How does a nanobody hold a surface that mixes opposite charges, exposed backbone and nonpolar side chains? That is the problem posed by this site on phosphonoacetate hydrolase, which is made mostly of loops. All structures and binding effects described here come from calculation, and only experiments could confirm them.

The target sequence is: MSTAPACPQCSLDNTYADGALWICADCGFEWSAAEAPANAVVVRDSNGNVLDAGDTVTVIKDLKVKGSSIPLKQGTVIRNIRLVEDDAEHIEGNSDKIKGLVLKTCFLRKA

The starting nanobody is: DVQLVESGGGLVQPGGSLRLSCAASESIASISNMAWYRQGPGEQRELVAVIDDDDILFYADSVKGRFTISRDNAKNMVYLLMSNLRPEDTAVYYCNRRNYPPWGQGTQVTVSS

The two are predicted to dock like this:
């Protein structure tokens, strides 16, 4: 017997299974027990740690930045990152020197 | 989902070489990255090497100069060439494409005299 999952819409855990579906008793949202819930896009750093908006990451190698002659150096800290909708491979953020970065998470480590 | 199957592990003496292979069930040319991880006895899984869709590479400091990641898009293969192996390289090696579960069964590398 598994613990009932939290509702992906309202985050309350008053949920129950009905056949192949989970149903939230509070908001009525339905999702498939056999498929990933509404959070199918999970963003992870190079070590598999989950990344969320507002997190801080470090760059694990020097990276070339499109439109910049200055590379993003290994060890650079990117604070208050933003997630990219439906994109598990990138995040957005700024360094002290370079604004508007779009970075591949395979070269990042959650701080 | 892409299925990834690791192979090429084995028992090797210190200083030896092995080439690990990672076979993908779909074309890897369109995949944003592929990576090798390893987990030694009693240790956490650690990142070893990354190759992205532009062939940009990363290596952990513990393996720089000894390991080479590469890929062959025509064969849907990613490789890890390990040379000058040390006992501390003993681990189960895994490949993964998005730094994301699920994980394969891995391939055991044992470096021992």
């Amino acid at each position: 017997m598994s613990t009932a999952p939290a509702c992906p819409q309202c985050s309350l855990d008053n949920t129950y299974a009905d056949g192949a579906l989970w149903i939230c008793a509070d908001c009525g949202f339905e999702w498939s027990a056999a498929e990933a819930p509404a959070n199918a896009v999970v963003v992870r750093d190079s070590n598999g740690n989950v990344l969320d908006a507002g997190d801080t990451v470090t760059v694990i190698k020097d990276l070339k930045v499109k439109g910049s002659s200055i590379p993003l150096k290994q060890g650079t800290v990117i604070r208050n990152i933003r997630l990219v909708e439906d994109d598990a491979e990138h995040i957005e953020g700024n360094s002290d020197k370079i604004k508007g970065l779009v970075l591949k998470t395979c070269f990042l480590r959650k701080a | 989902d892409v299925q990834l199957v690791e192979s090429g592990g084995g028992l090797v003496q210190p200083g030896g070489s092995l080439r690990l292979s990672c076979a993908a069930s779909e074309s890897i040319a369109s995949i944003s990255n592929m990576a090798w991880y390893r987990q030694g006895p009693g240790e956490q899984r650690e990142l070893v090497a990354v190759i992205d869709d532009d062939d940009i590479l990363f290596y952990a400091d513990s393996v720089k100069g000894r390991f080479t990641i590469s890929r062959d898009n025509a064969k849907n293969m990613v490789y890890l060439l390990m040379s000058n192996l040390r006992p501390e390289d003993t681990a189960v090696y895994y490949c993964n494409r998005r730094n994301y579960p699920p994980w394969g069964q891995g391939t055991q590398v044992t470096v021992s005299s």

Numbering runs sequentially along each chain, without an antibody scheme. Residues belong to the nanobody unless marked as the target's. Each step alters the template, the best design so far.

At the outset, CDR1 meets target Glu89 and Cys106. In CDR2, Asp52, Asp53 and Asp54 form salt bridges with target Lys104, beside a nonpolar patch around target Phe107. CDR3 lies along the target loop that begins at Arg44, where framework Tyr37 hydrogen-bonds to the backbone of target Ser46.

What does I56N/N99Q do? Ile56 in CDR2 rests against target Lys61 and Phe107. Asn99 in CDR3 hydrogen-bonds to the backbone of target Asp45 and touches target Ser46 and Asn47.

Prediction: The variant is about level by the score, and the template stays. No reliable pose emerges, so contacts cannot explain how the added polarity at 56 and length at 99 play out.

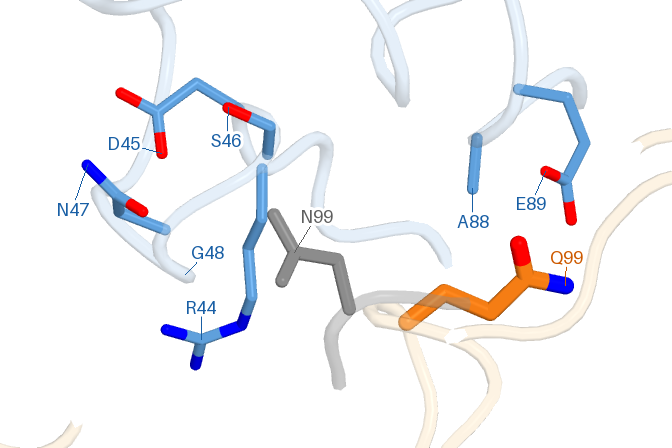
N99Q overlaid on the earlier pose near target Arg44 to Gly48, with the old side chain gray, the new one orange and target residues blue. Each close-up shows one of several predicted models, with close polar atoms joined by dashes; the description keeps to bonds found in a majority of the models.

What follows from R98N, given that Arg98 in CDR3 forms a salt bridge with target Glu89?

Prediction: Expected binding hardly moves, and the template stands. Asn98 hydrogen-bonds to target Thr105 and the backbone of target Arg44, and leans on target Cys106, while Asn99 reaches target Gly48. These gains may be offset by losing both the salt bridge and Asn33's hydrogen bond to target Glu89.

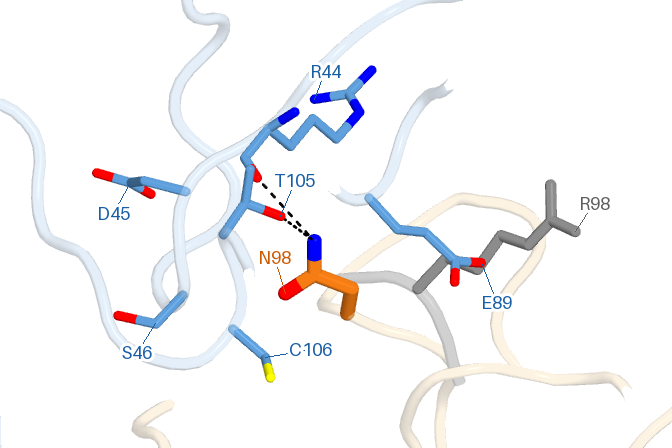
R98N among target Arg44, Glu89, Thr105 and Cys106.

How does F58E/N99H fare? Phe58 in CDR2 covers target Ile60, Lys61 and Phe107, and Asn99 lies along target Asp45 to Asn47.

Prediction: This is expected to be a weaker binder and is set aside. Its placement is uncertain. A carboxylate is plausibly a poor replacement for a ring on nonpolar surface, though the bulkier histidine may contribute.

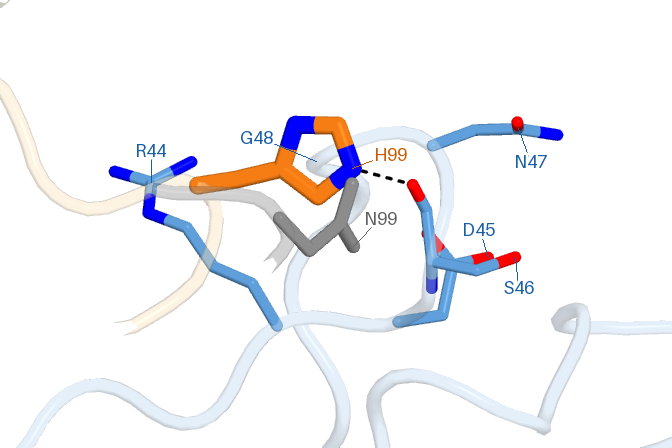
N99H beside target Arg44 to Gly48.

What about I56V/N99A, which shortens both the side chain on target Lys61 and Phe107 and the one bonded to the backbone of target Asp45?

Prediction: The pair is superior by the score and becomes the template. Val56 keeps the same partners, while Ala99 gives up the hydrogen bond and rests on target Asn47. A small residue may fit this loop more easily, but either substitution could supply the gain.

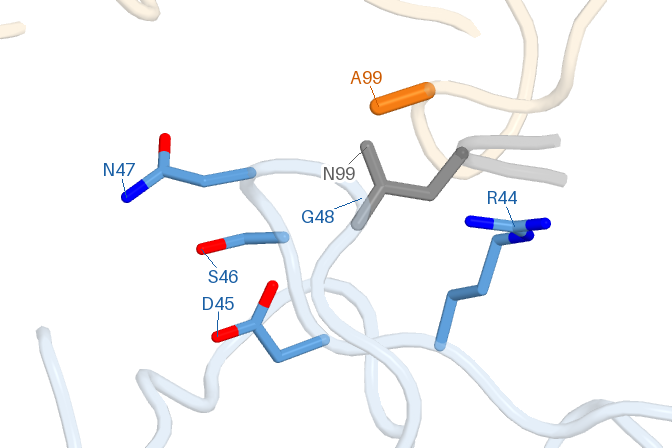
N99A beside target Asp45, Ser46 and Asn47.

What happens with N33P/D53G? Asn33 in CDR1 now just lies against target Cys106, and Asp53 pairs with target Lys104.

Prediction: A far weaker binder is expected, so neither substitution is kept. The complex cannot be modelled with confidence. Glycine removes a charge partner and proline restricts the backbone, and either could unsettle the fit.

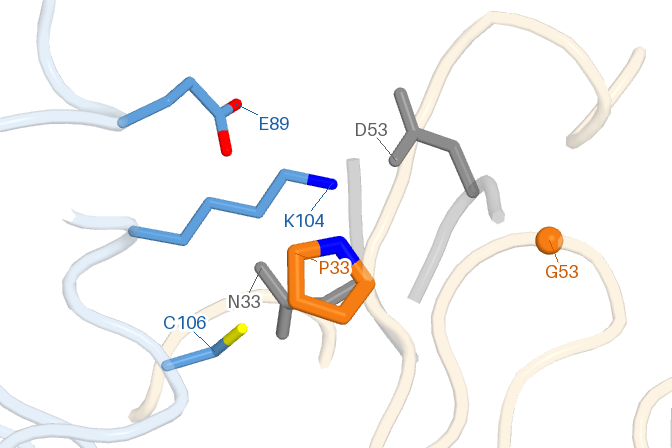
N33P and D53G overlaid on the earlier pose near target Glu89, Lys104 and Cys106.

What does R98N do alongside Val56 and Ala99? Here Arg98 both lies against target Glu89 and forms a salt bridge with it.

Prediction: This time it is expected to be a stronger binder, and it is adopted. Asn98 again bonds to target Thr105 and the Arg44 backbone and touches target Cys106. The template already lacks Asn33's hydrogen bond to target Glu89, so the exchange may now cost less. A substitution's value can depend on its neighbours.

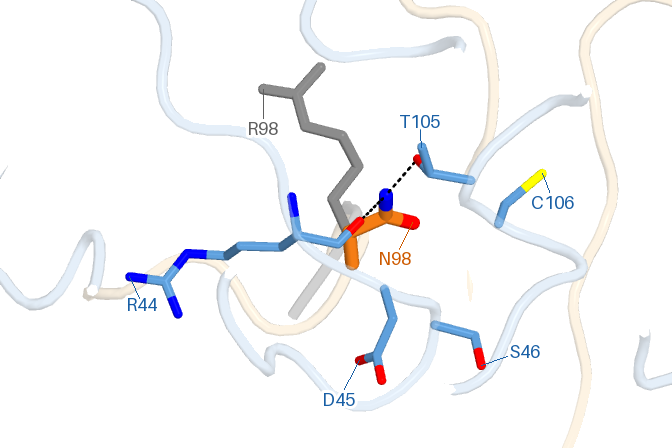
R98N near target Arg44, Thr105 and Cys106, with the old binder overlaid on the new pose.

Where does S32D/V56T lead? Ser32 in CDR1 hydrogen-bonds to target Glu89, and Val56 sits on target Lys61 and Phe107.

Prediction: The result is inferior by the score and is dropped. Asp32 brings a negative charge close to target Glu89, which probably repels it. Thr56 retains valine's partners, although its hydroxyl may suit that patch less well.

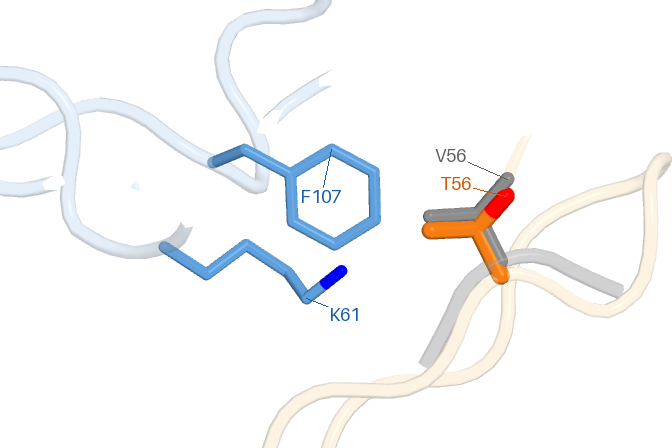
V56T against target Lys61 and Phe107.

What is the effect of V56W/L57W/A99Q? Val56 contacts target Lys61 and Phe107, its CDR2 neighbour Leu57 only grazes them, and Ala99 touches target Asn47.

Prediction: The variant is expected to be a much weaker binder, leaving the template in place. No dependable pose is found. All the substitutions add bulk, so crowding is a reasonable guess, without a single identifiable cause.

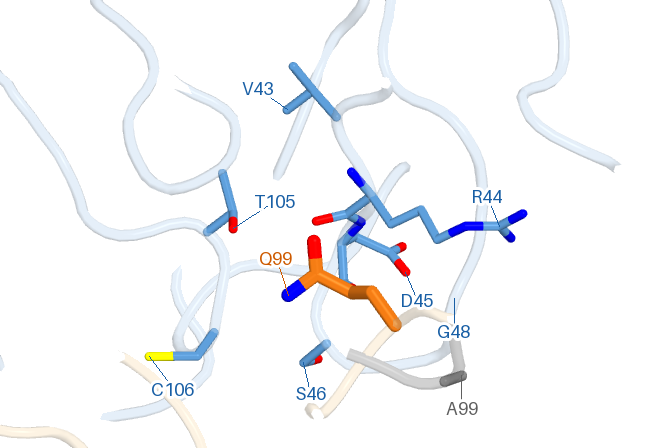
A99Q overlaid on the earlier pose near target Arg44, Asp45 and Ser46.

How about N33G/D52E? Asn33 touches target Cys106, while Asp52 pairs with target Lys104 and rests on target Phe107.

Prediction: By the score this is far inferior, and it is discarded. The binding geometry is unresolved. Glutamate preserves the charge but carries it farther out, which may spoil a close fit; this step alone cannot separate that from the glycine's effect.

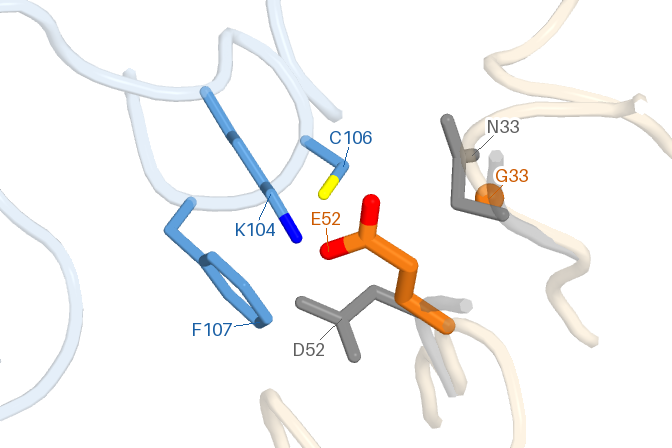
D52E and N33G overlaid on the earlier pose near target Lys104, Cys106 and Phe107.

What comes of S32M/F58Y/N98S? Ser32 bonds to target Glu89, Phe58 covers target Ile60, Lys61 and Phe107, and Asn98 links target Arg44 and Thr105.

Prediction: Binding is expected to be much the same, and the template is retained. Met32 loses the hydrogen bond but spreads across target Glu89, His90 and Lys104. Tyr58 keeps the ring's contacts, whereas Ser98 scarcely reaches the target. Added packing may balance the lost hydrogen bonds.

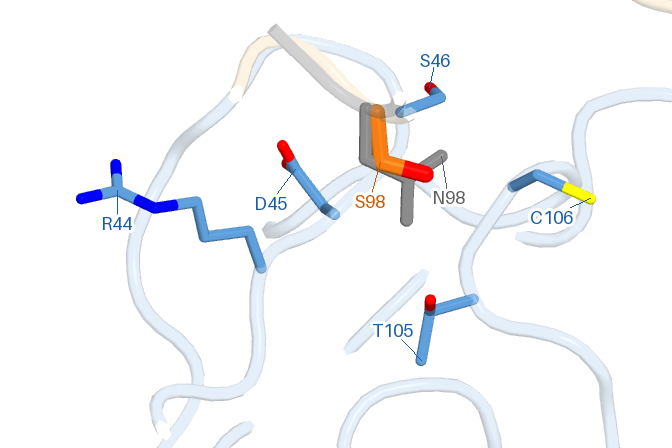
N98S near target Arg44, Thr105 and Cys106.

What does N33G/Y100R bring? Asn33 lies on target Cys106. Tyr100 in CDR3 rests on target Val42 and Arg44 and hydrogen-bonds to the former's backbone.

Prediction: A stronger binder is expected, and this becomes the template. Both new residues make only glancing contact, but Ser32 gains a backbone hydrogen bond to target Glu89 and packing on target Lys104. Glycine may let CDR1 settle closer, though Arg100 could also matter. Since Gly33 is tolerated here, D52E looks the likelier cause of the earlier drop.

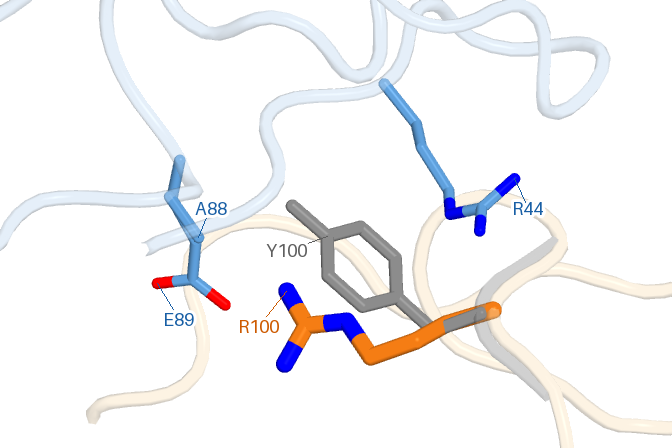
Y100R near target Arg44, Ala88 and Glu89, with the old binder overlaid on the new pose.

How does S32Y/V50A/F58W turn out? Ser32 contacts target Glu89 and Lys104, Val50 in CDR2 sits on target Cys106 and Phe107, and Phe58 covers target Ile60, Lys61 and Phe107.

Prediction: It is heavily inferior by the score and goes no further. Tyr32 keeps the backbone hydrogen bond, loses the side-chain one and reaches target His90. Trp58 adds a bond to the backbone of target Ile60, but Ala50 leaves target Cys106 and only brushes target Phe107. Lost nonpolar packing is a plausible cause, as is strain from the larger rings.

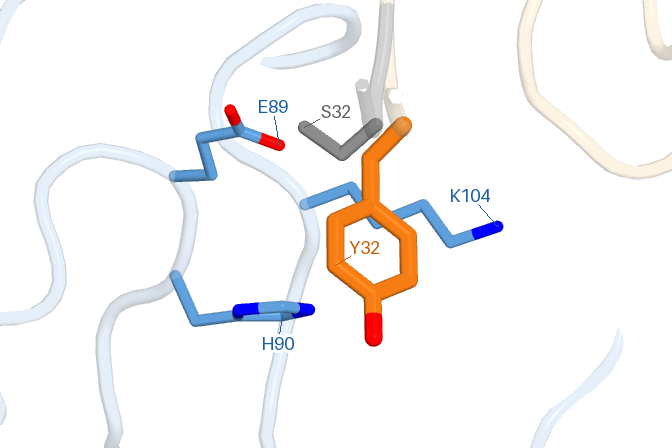
S32Y beside target Glu89, His90 and Lys104.

What does I31K do, at a CDR1 position where isoleucine only skims target Glu89?

Prediction: The score finds little difference, so Ile31 stays. Lys31 makes no lasting target contact, and Ser32 loses its packing on target Glu89 and Lys104. An opposite charge nearby does not guarantee a salt bridge.

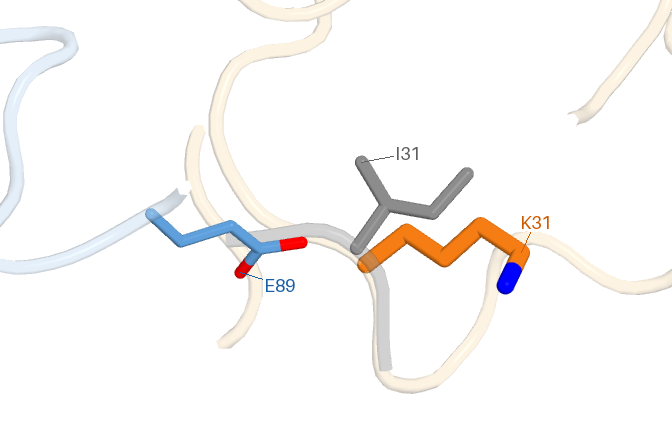
I31K near target Glu89.

And N98Y, where Asn98 hydrogen-bonds to target Thr105 and touches target Cys106?

Prediction: This substitution alone is expected to give a far weaker binder, and it is rejected. Tyr98 still touches target Cys106, but now bonds to and lies against target Glu89 instead of bonding to target Thr105. The rigid ring probably fits poorly where the compact amide sits.

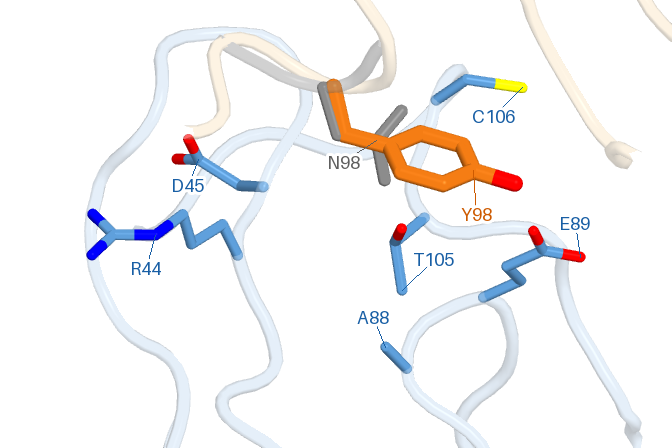
N98Y among target Glu89, Thr105 and Cys106.

What does F58Y do on its own to the ring covering target Ile60, Lys61 and Phe107?

Prediction: The two designs are comparable by the score, and Phe58 remains. Tyrosine touches the same residues, suggesting that the ring does the work and the hydroxyl adds little.

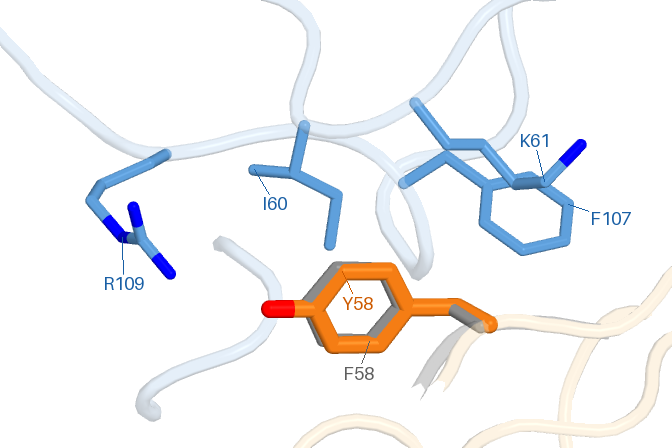
F58Y against target Ile60, Lys61 and Phe107.

What results from S32V/D55L/L57E? Ser32 bonds to target Glu89 through backbone and side chain and touches target Lys104. In CDR2, Asp55 has no steady partner and Leu57 grazes target Lys61 and Phe107.

Prediction: The combination is superior by the score and takes over as template. Val32 keeps the backbone bond and the packing, so the hydroxyl appears dispensable. Leu55 stays off the target, and Glu57 just brushes target Lys61. Charge attraction there may help, but the contacts do not clearly explain the gain.

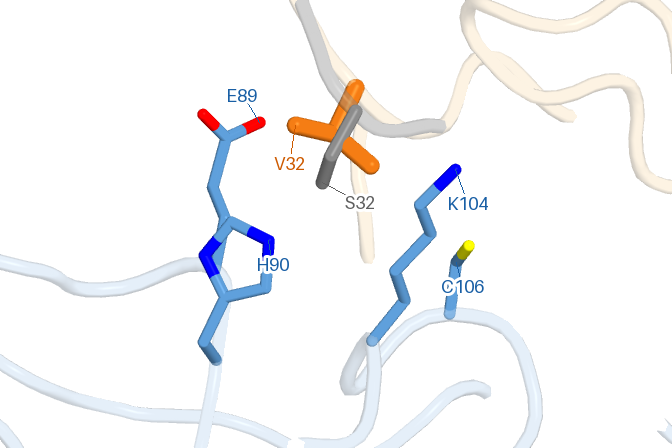
S32V beside target Glu89, His90, Lys104 and Cys106.

What happens with V50T/F58M/N98H? Val50 sits on target Cys106 and Phe107, Phe58 covers target Ile60, Lys61 and Phe107, and Asn98 bonds to target Thr105 and the Arg44 backbone.

Prediction: The variant is expected to be a much weaker binder, and the template holds. Thr50 and Met58 keep their partners, and Glu57 gains a backbone hydrogen bond with target Lys61. His98 retains target Thr105 and Cys106 but loses the bond to target Arg44. That loss, a hydroxyl on nonpolar surface and the missing ring at 58 could each contribute.

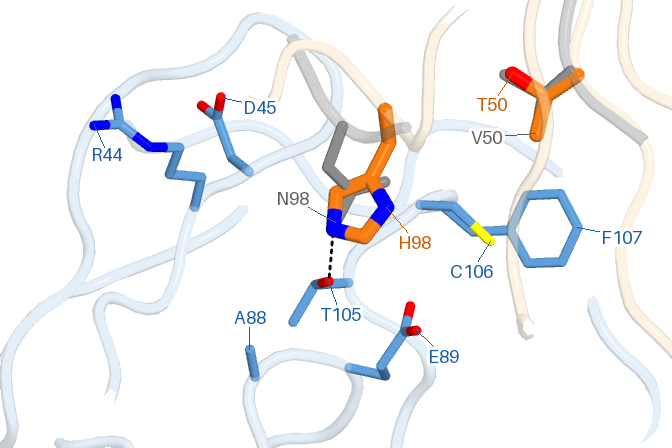
N98H and V50T near target Arg44, Thr105, Cys106 and Phe107.

The best design overall carries S32V/N33G/D55L/I56V/L57E/R98N/N99A/Y100R. It is expected to be a far stronger binder than the start, and its interface is modelled with confidence.

Its sequence is: DVQLVESGGGLVQPGGSLRLSCAASESIASIVGMAWYRQGPGEQRELVAVIDDDLVEFYADSVKGRFTISRDNAKNMVYLLMSNLRPEDTAVYYCNRNARPPWGQGTQVTVSS

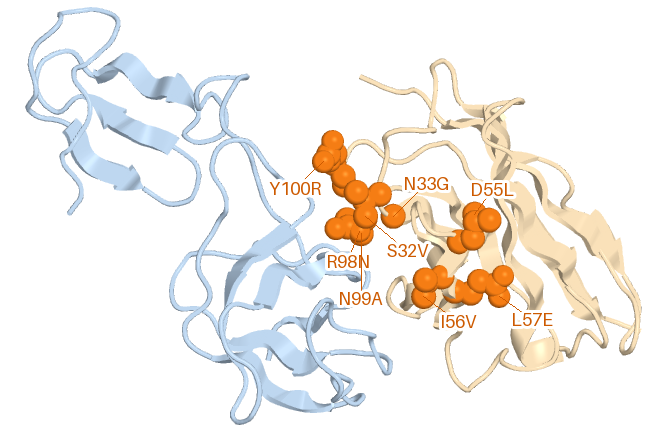
The final complex, with the target pale blue, the binder pale orange and side chains that differ from the start as orange spheres.

What does this target want from a binder? The predictions favor nonpolar cover over target Ile60, Lys61, Cys106 and Phe107, supplied by valines at 50 and 56 and phenylalanine or tyrosine at 58. They favor keeping Asp52, Asp53 and Asp54 around target Lys104. Target Glu89 takes a backbone hydrogen bond from position 32, where valine serves next to Gly33, and a salt bridge from Arg97.

Along the target's Arg44 loop, the preferred CDR3 has a compact amide at 98 that also reaches target Thr105, and a small residue at 99. Pro101 on target Arg44 and Tyr37 on the backbone of target Ser46 complete the modelled interface.

The clearest thing to avoid is a bulky ring at 98. On the less certain evidence of combined substitutions, the predictions also disfavor an acid at 32 or 58, proline at 33, a smaller or polar residue at 50, lengthening Asp52, removing Asp53, and tryptophans across 56 to 58.